# Reading a nanobody interface on a bacterial DUF427 protein

A phenylalanine set beside a proline in a surface loop is the landmark of this site on the target, a bacterial DUF427 domain-containing protein. The binder is a nanobody with three binding loops, CDR1 to CDR3. Every structure and every verdict on binding here comes from computation, not measurement.

Target sequence: MSADTSQDRISLHPHTHRVRVWHGDTLLADSTRAVELREQGYPPRQYLPESDVQMAQLLRSTTVTHCPFKGDATYYRTDDHPDVAWQYAEPLADMAAIAGRLAFDDSVVTVQVDAG

Starting nanobody: EVQLVESGGGVVQPGGSLRLSCAASGFTFSIYDMYWYRQAAGIERELIAAISSGGRTYYVDSVKGRFTISRDNSENTMYLQMNSLRAEDTGLYYCARIKSDRPYYSNLDKGFSWGQGTLVTVSS

In silico complex, binder last:
């Protein structure tokens, strides 16, 4: 039905390559359990499980936004940068593989993906 | 370069209908989600409807059941069929394409490519 988006625009790819996220010298995440979201027209985005993210280094933001095709996003910030990461806690059904995972704004942080 | 050209706006009485079109060029239309925003006088642009590249649709509650968004990928054109128009539907209607998979931009001009808008006036 509408939940079956067999179109190739968005695809979700679990992988085991190491993904590290750096804010300056601070390691914010280190995971081998990322889901790579591939969306036509955009670079790939890494979605990391909360347990592989240094959540103590992040502060809950009051920002909440709505994507009509993924759901409601909540945000995390650092002391010196607003909204560096977002999370879809309860995404739409076809995005279930990224539920509760964090993605990072690579204009603010460095996202390093080993051996692609 | 990305170009979006809206048309089909006009003056109608309450209860009337209009069909808006958005002609797109300068990008591979078929792979992008497309959006209709509306701006009433003195108010920021508000999302009205969206259609994914695969045809999945979204509507805000105030237009559900009255507006229908569609697209024709072979013609690089998106449409908004507006029925049962009300005075509060008056505004400038913009076609938009989002620039990034980032879910939020505090400045809409930075996050979207916009057309020039087409004016819809609903008056008795």
């Amino acid at each position: 039905m509408s939940a079956d988006t067999s179109q190739d625009r968005i695809s979700l790819h679990p992988h085991t390559h190491r993904v590290r996220v750096w804010h300056g010298d601070t390691l914010l995440a280190d995971s081998t359990r990322a889901v790579e979201l591939r969306e036509q027209g955009y670079p790939p985005r890494q979605y990391l499980p909360e347990s592989d993210v240094q959540m103590a280094q992040l502060l809950r933001s009051t920002t909440v936004t709505h994507c009509p095709f993924k759901g409601d996003a909540t945000y995390y910030r650092t002391d010196d940068h607003p909204d560096v990461a977002w999370q879809y806690a309860e995404p739409l059904a076809d995005m279930a593989a990224i539920a509760g995972r964090l993605a990072f704004d690579d204009s603010v942080v460095t996202v390093q993906v080993d051996a692609g | 370069e990305v170009q979006l050209v809206e048309s089909g706006g006009g003056v109608v009485q309450p209860g009337g209908s209009l069909r808006l079109s958005c002609a797109a060029s300068g990008f591979t239309f078929s792979i992008y989600d497309m959006y209709w925003y509306r701006q009433a006088a003195g108010i920021e642009r508000e999302l009205i409807a969206a259609i994914s590249s695969g045809g999945r649709t979204y509507y805000v509650d105030s237009v559900k059941g009255r507006f229908t968004i569609s697209r024709d990928n072979s013609e690089n054109t998106m449409y908004l069929q507006m029925n049962s128009l009300r005075a509060e539907d008056t505004g400038l209607y913009y076609c938009a394409r989002i620039k990034s998979d980032r879910p939020y931009y505090s400045n809409l001009d930075k996050g979207f490519s916009w057309g020039q808008g087409t004016l819809v006036t609903v008056s008795s």

Residues are numbered sequentially along each chain, not by an antibody scheme. Each trial makes replacements in the parent, the best nanobody so far.

## Trial 1

Is D33V/S53R/G54Y a predicted gain, loss, or wash?

Result: A loss. In the parent, CDR1 Asp33 forms a salt bridge with target Arg9 and touches Phe69, while in CDR2 Ser53 meets that arginine and Gly54 grazes target Gln7. The variant has no reliable placement. Two bulky side chains, one positive, may fit poorly beside Arg9, but the replacements cannot be judged separately.

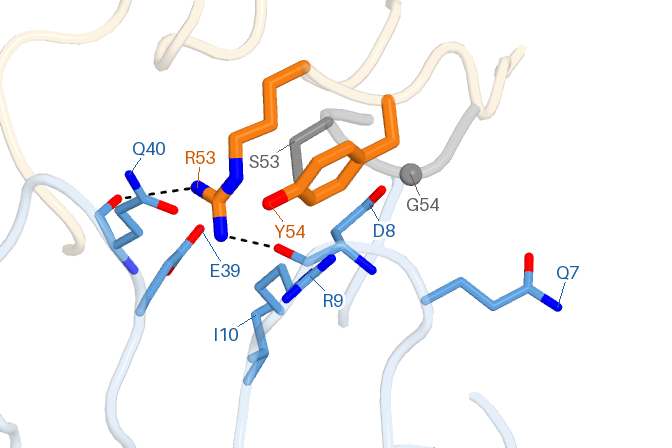
S53R and G54Y near target Gln7, Asp8 and Arg9, with old side chains gray, new ones orange and target residues blue. Only one of the repeated predictions is pictured each time, with dashes for its possible hydrogen bonds; the text goes by what most predictions agree on, which may be fewer bonds.

## Trial 2

Which direction does predicted binding move with P103H?

Result: Downward. Pro103 in CDR3 nestles against target Ala73, Tyr75, Trp86 and Tyr88. With histidine, no dependable complex emerges. Proline's compact, nonpolar ring probably suits this aromatic patch while also restraining the loop.

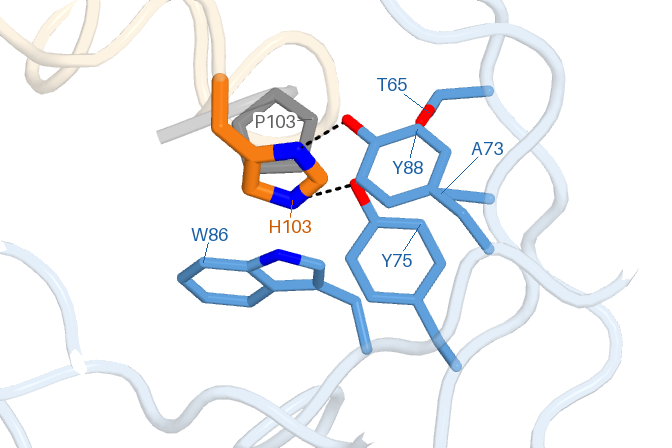
P103H among target Ala73, Tyr75, Trp86 and Tyr88.

## Trial 3

Does D33A/I51M/R102K do anything to binding at all?

Result: Yes, it strengthens predicted binding, and this variant becomes the parent. Ala33 keeps touching target Phe69 and gives up the salt bridge to Arg9, but it also removes a negative charge near target Glu39, which may relieve repulsion. Met51 in CDR2 only brushes Phe69, as isoleucine does. In CDR3, Lys102 preserves arginine's contact with target Trp86 and salt bridge to Asp105.

Elsewhere, binder Ile31 reaches target Arg9, framework Leu47 meets target Pro68, and binder Ser52 gains a hydrogen bond to target Asp8. No single replacement can claim the improvement.

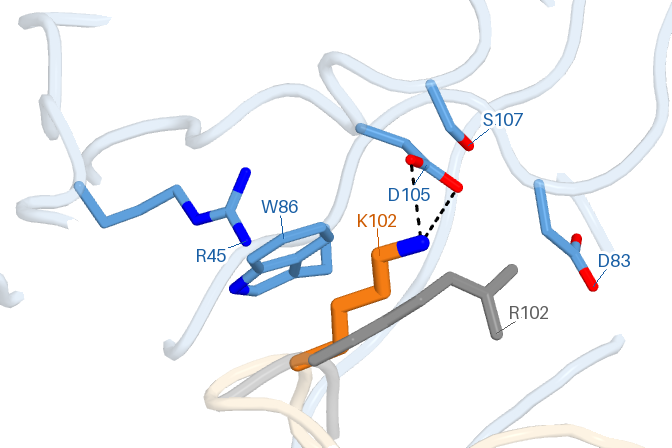
R102K beside target Trp86, Asp105 and Ser107.

## Trial 4

A quick check on I98Q: predicted gain, loss, or wash?

Result: A gain, and Gln98 is carried forward. This CDR3 position makes a backbone hydrogen bond to target Tyr42 with either side chain, and binder Arg56 loses a contact with target Asp8. The contacts do not explain the improvement.

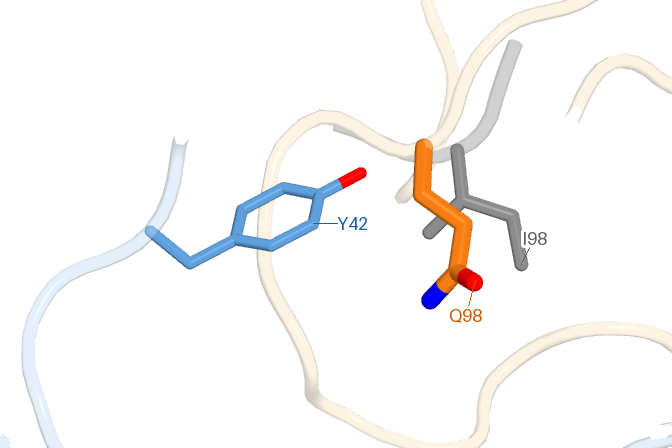
I98Q next to target Tyr42.

## Trial 5

Which way does modelled binding move with Y32S/S53W/P103L?

Result: Sharply downward. The parent's CDR1 Tyr32 lies against target Gly41 and Tyr42 and hydrogen-bonds to the Gly41 backbone. Its Pro103 combines aromatic packing with backbone hydrogen bonds to target Thr65 and Tyr75, while its Ser53 only skims the target. The variant cannot be placed with confidence, perhaps because two well-connected positions change at once.

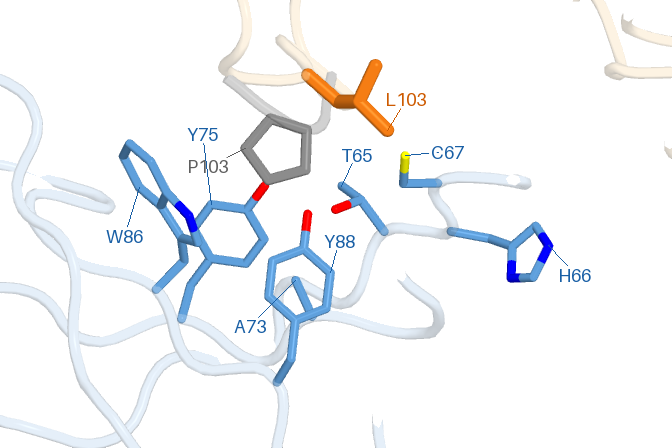
P103L with target Thr65, Tyr75, Trp86 and Tyr88.

## Trial 6

Does Y58T/S100I/Y105W have any effect on binding?

Result: Yes, it greatly weakens predicted binding. In CDR2, Thr58 keeps tyrosine's contact with target Pro68 but no longer reaches His66. In CDR3, position 100 stays marginal to target Tyr42, and Trp105 adds target Thr65 to the existing His66 and Cys67 contacts. Binder Lys102 loses the hydrogen bond it makes to target Ser107 in the parent. The added packing apparently cannot offset the combined disturbance.

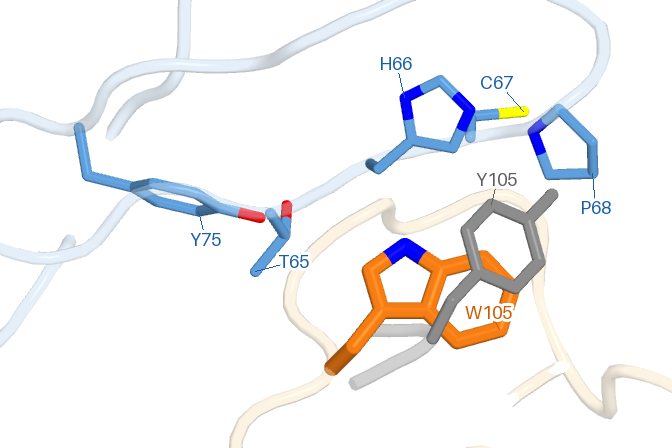
Y105W near target Thr65, His66 and Cys67.

## Trial 7

Does Y32S/K102R/S106G come out as a computed gain, loss, or wash?

Result: A loss. Ser32 gives up tyrosine's hold on target Gly41 and Tyr42, and neighbouring binder Ala33 loses target Phe69. Arg102 retains target Trp86 and the Asp105 salt bridge, but not the bond to Ser107. Gly106 in CDR3 drops a faint contact with target Thr65. The missing aromatic ring is a plausible cause, though it is not tested alone.

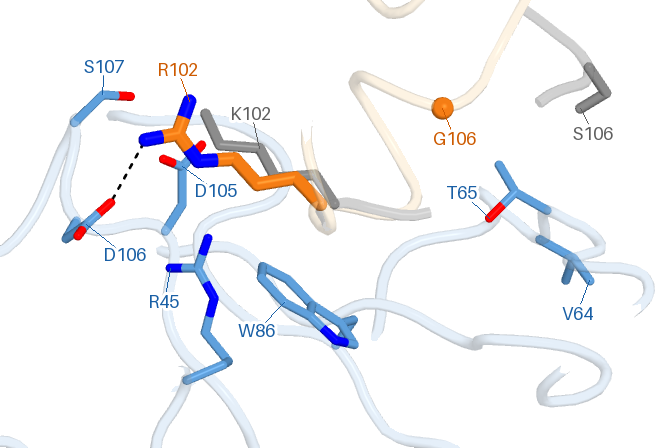
K102R and S106G with target Thr65, Trp86, Asp105 and Ser107.

## Trial 8

In which direction does A50V/P103F/Y105F take predicted binding?

Result: Far downward. In the parent, CDR2 Ala50 touches target Phe69, Pro103 occupies the aromatic patch, and Tyr105 rests on target His66 and Cys67. No trustworthy arrangement is found for the variant. Enlarging positions 50 and 103 could crowd close contacts, and the effect of removing the hydroxyl at 105 is unresolved.

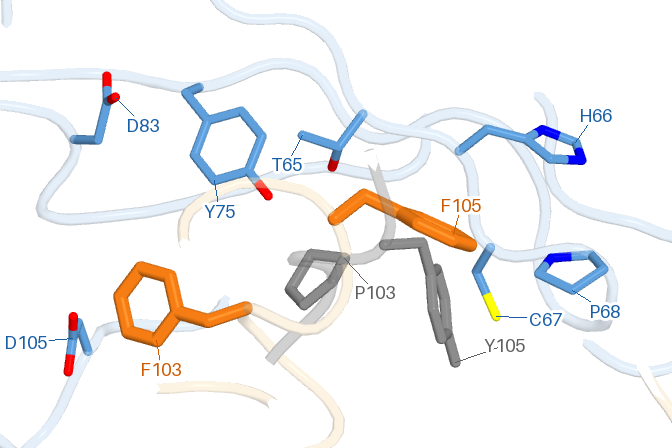
P103F and Y105F, with the variant laid onto the parent's pose, near target Thr65, His66, Cys67 and Tyr75.

## Trial 9

Does Y58S/Q98I/K99Y change binding at all?

Result: Yes, it is predicted to weaken it severely. Ser58 removes the ring that lies on target His66 and Pro68, Ile98 undoes the favourable replacement of trial 4, and Tyr99 puts a ring in CDR3 where lysine hardly meets target Tyr42. The new contacts are too uncertain to read. The reversal probably contributes, but its share is unknown.

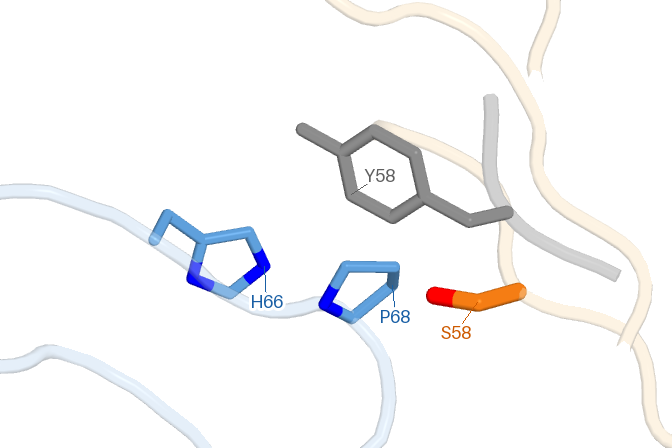
Y58S beside target His66 and Pro68.

## Trial 10

A quick check on D101S: modelled gain, loss, or wash?

Result: A loss. Asp101 in CDR3 presses against target Tyr42 and Arg45, forming a salt bridge with the arginine. Serine offers only a hydrogen bond to Arg45, and binder Lys102 loses its bond to target Ser107. A neutral hydroxyl seems a poor substitute for a negative charge here.

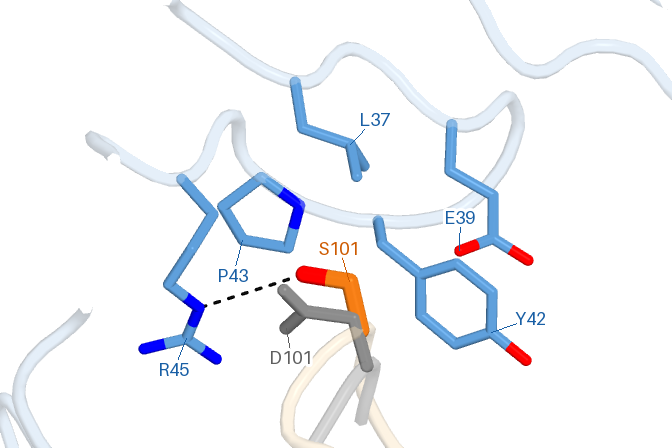
D101S near target Tyr42, Pro43 and Arg45.

## Trial 11

Which direction does computed binding move with S100F/K102H/Y105F?

Result: Downward. His102, shorter than lysine and mostly uncharged, loses the links to target Asp105 and Ser107 and only grazes Trp86. Phe105 no longer rests on target His66 and Cys67, while Phe100 remains peripheral to target Tyr42. Binder Pro103 also loses target Ala73 and Tyr88, suggesting that the replacements together unseat this part of CDR3.

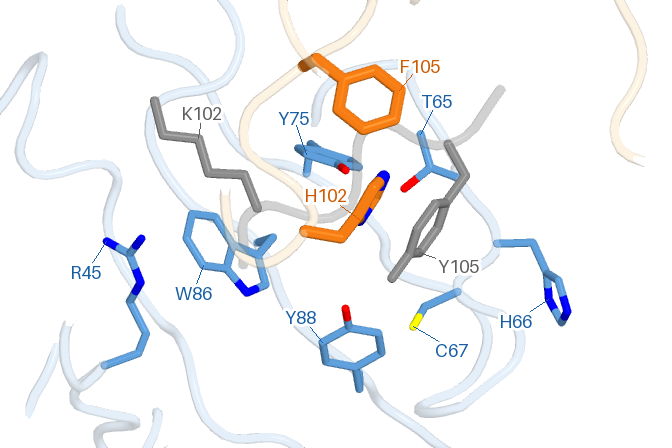
K102H and Y105F with target Thr65, His66, Tyr75 and Trp86.

## Trial 12

Does S52G do anything to binding?

Result: Not really; it is predicted to be about neutral, and the parent stays. Glycine gives up this CDR2 serine's hydrogen bond to target Asp8 and most of its contact with Phe69. Binder Arg56 picks up a contact with Asp8, which may compensate.

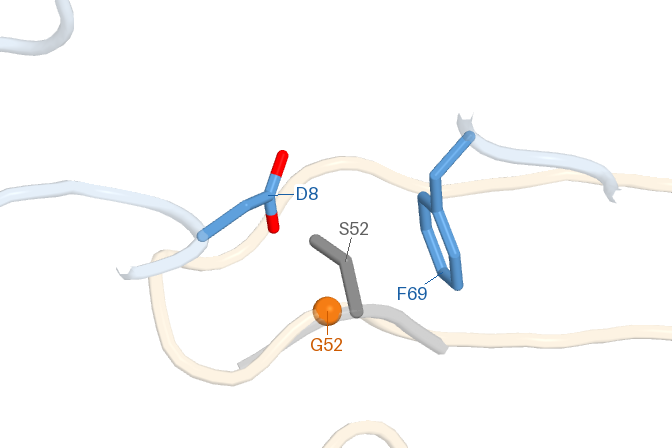
S52G beside target Asp8 and Phe69.

## Trial 13

Is S30G/Y32A/P103L an expected gain, loss, or wash?

Result: A large loss. Ser30 in CDR1 has only a glancing contact with target Arg9, but the other replacements remove the ring against target Gly41 and Tyr42 and the proline in the aromatic patch. The variant has no convincing bound position. This echoes trial 5, which also changes both 32 and 103, without separating their effects.

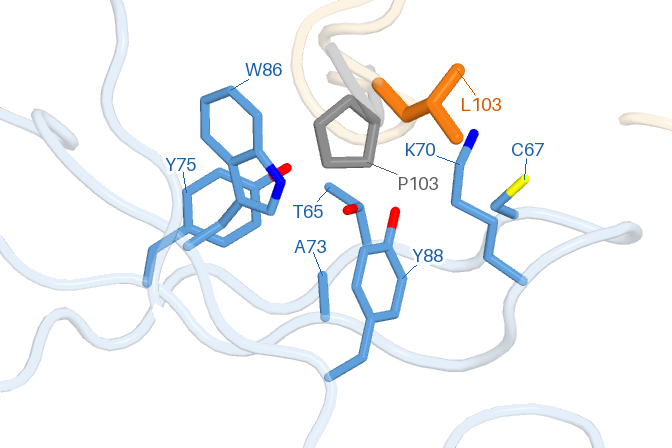
P103L among target Ala73, Tyr75, Trp86 and Tyr88.

## Trial 14

Where does predicted binding go with I31D/S53R/Y105H?

Result: Steeply downward. The parent's CDR1 Ile31 leans on target Arg9 and Gln40, its Ser53 skims target Gln7 to Arg9, and its Tyr105 meets target His66 and Cys67. The variant's placement is unreliable. Lost nonpolar surface may matter, as may an arginine near target Arg9, a feature shared with trial 1.

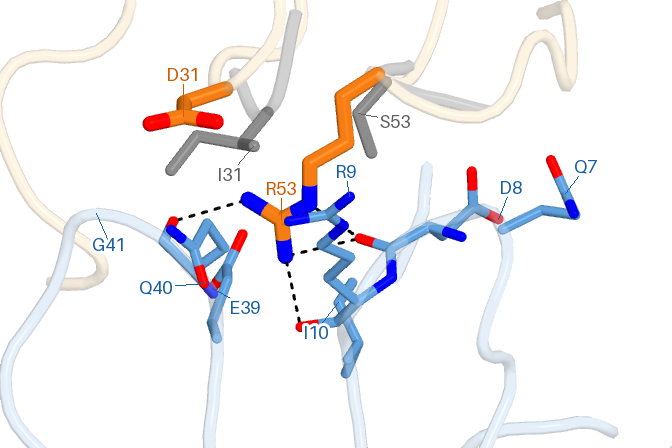
S53R and I31D near target Gln7, Asp8, Arg9 and Gln40.

## Trial 15

Does P103Y make any difference to binding?

Result: Yes, it weakens modelled binding. Tyr103 keeps the backbone hydrogen bond to target Tyr75 but not the one to Thr65, and it lies against target Thr65 and Cys67 in place of the aromatic patch. Binder Ile31 also loses target Arg9. Together with the histidine result, this suggests that larger rings cannot reproduce proline's fit.

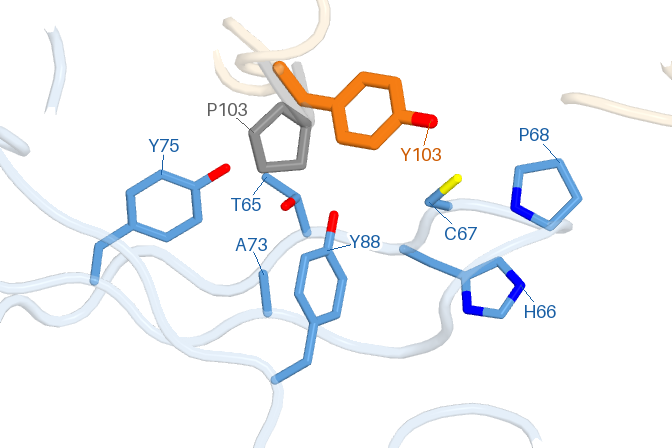
P103Y with target Thr65, Cys67, Ala73 and Tyr75.

## Trial 16

A quick check on Y32A/K102R/S106G: predicted gain, loss, or wash?

Result: A large loss. Neither Ala32 nor Gly106 holds a lasting contact, and binder Ala33 again loses target Phe69. Arg102 keeps target Trp86 and the Asp105 salt bridge, but loses the packing on Asp105 and the bond to Ser107. Only position 32 differs from trial 7, so in this background alanine appears an even poorer substitute for tyrosine than serine.

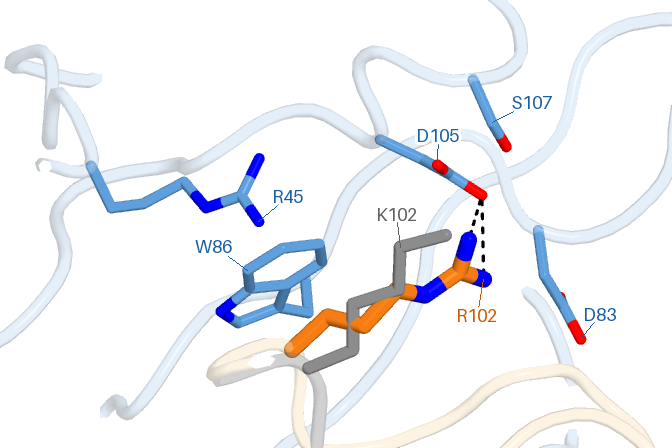
K102R near target Trp86, Asp105 and Ser107.

## Trial 17

Which direction does predicted binding move with Y32R?

Result: Downward. Arg32 preserves the hydrogen bond to the target Gly41 backbone and the contact with Tyr42, but no longer packs against Gly41. Binder Arg56 gains a contact with target Asp8. Tyrosine's flat ring probably supplies a fit that a flexible, charged side chain cannot match.

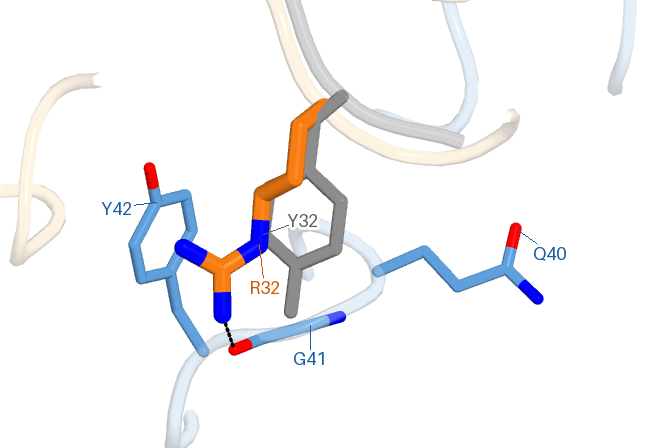
Y32R beside target Gln40, Gly41 and Tyr42.

## Trial 18

Does S53G/K99I/S106G do anything to binding at all?

Result: Yes, it strengthens predicted binding, and the variant becomes the parent. All three positions lie on the fringe: Gly53 still brushes target Arg9, Ile99 grazes target Tyr42 as lysine does, and Gly106 drops a faint touch on target Thr65. Binder Tyr104 gains packing against target Thr63 and Thr65, although binder Ile31, Lys102 and Pro103 lose target Arg9, Ser107 and Ala73, respectively. The loops may settle more comfortably, but no replacement is isolated, and S106G also appears in two losing variants.

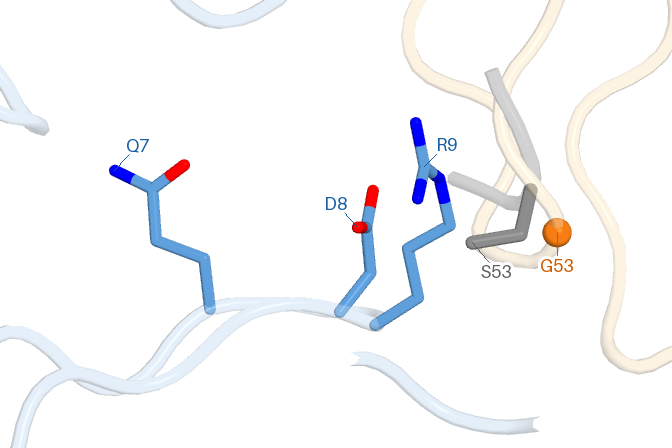
S53G near target Gln7, Asp8 and Arg9.

## The overall best design

The best design comes from trial 18 and carries D33A/I51M/S53G/I98Q/K99I/R102K/S106G. It is predicted to bind far better than the starting nanobody, with moderate confidence in the modelled interface.

Final sequence: EVQLVESGGGVVQPGGSLRLSCAASGFTFSIYAMYWYRQAAGIERELIAAMSGGGRTYYVDSVKGRFTISRDNSENTMYLQMNSLRAEDTGLYYCARQISDKPYYGNLDKGFSWGQGTLVTVSS

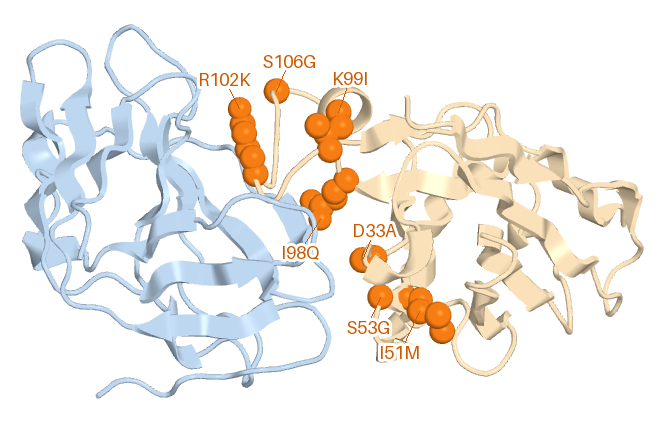
The whole final complex, with the target pale blue, the binder pale orange and side chains that differ from the start as orange spheres.

## What this target wants from a binder

In CDR3, the predictions favour an acidic residue at 101 facing target Arg45, a long positive side chain at 102 against target Trp86 and Asp105, and proline at 103 on target Tyr75 and Trp86. Binder Tyr104 extends this surface to target Thr63 and Thr65, and glutamine is preferred to isoleucine at 98.

In CDR1, they favour tyrosine at 32 against target Gly41 and Tyr42. Target Pro68 and Phe69 are enclosed by small binder residues, including Ala33 and Ala50, together with Tyr35, Leu47 and Tyr58, while binder Arg56 pairs with target Asp94. These surrounding positions are not tested singly, so their requirements are less certain. The hydrogen bond from binder Ser52 appears dispensable.

The predictions argue against enlarging Pro103, replacing Tyr32 or neutralising Asp101. More tentatively, since the evidence comes from combined replacements, they disfavour bulky side chains at 53, small ones at 58, histidine at 102 and changes to binder Tyr105.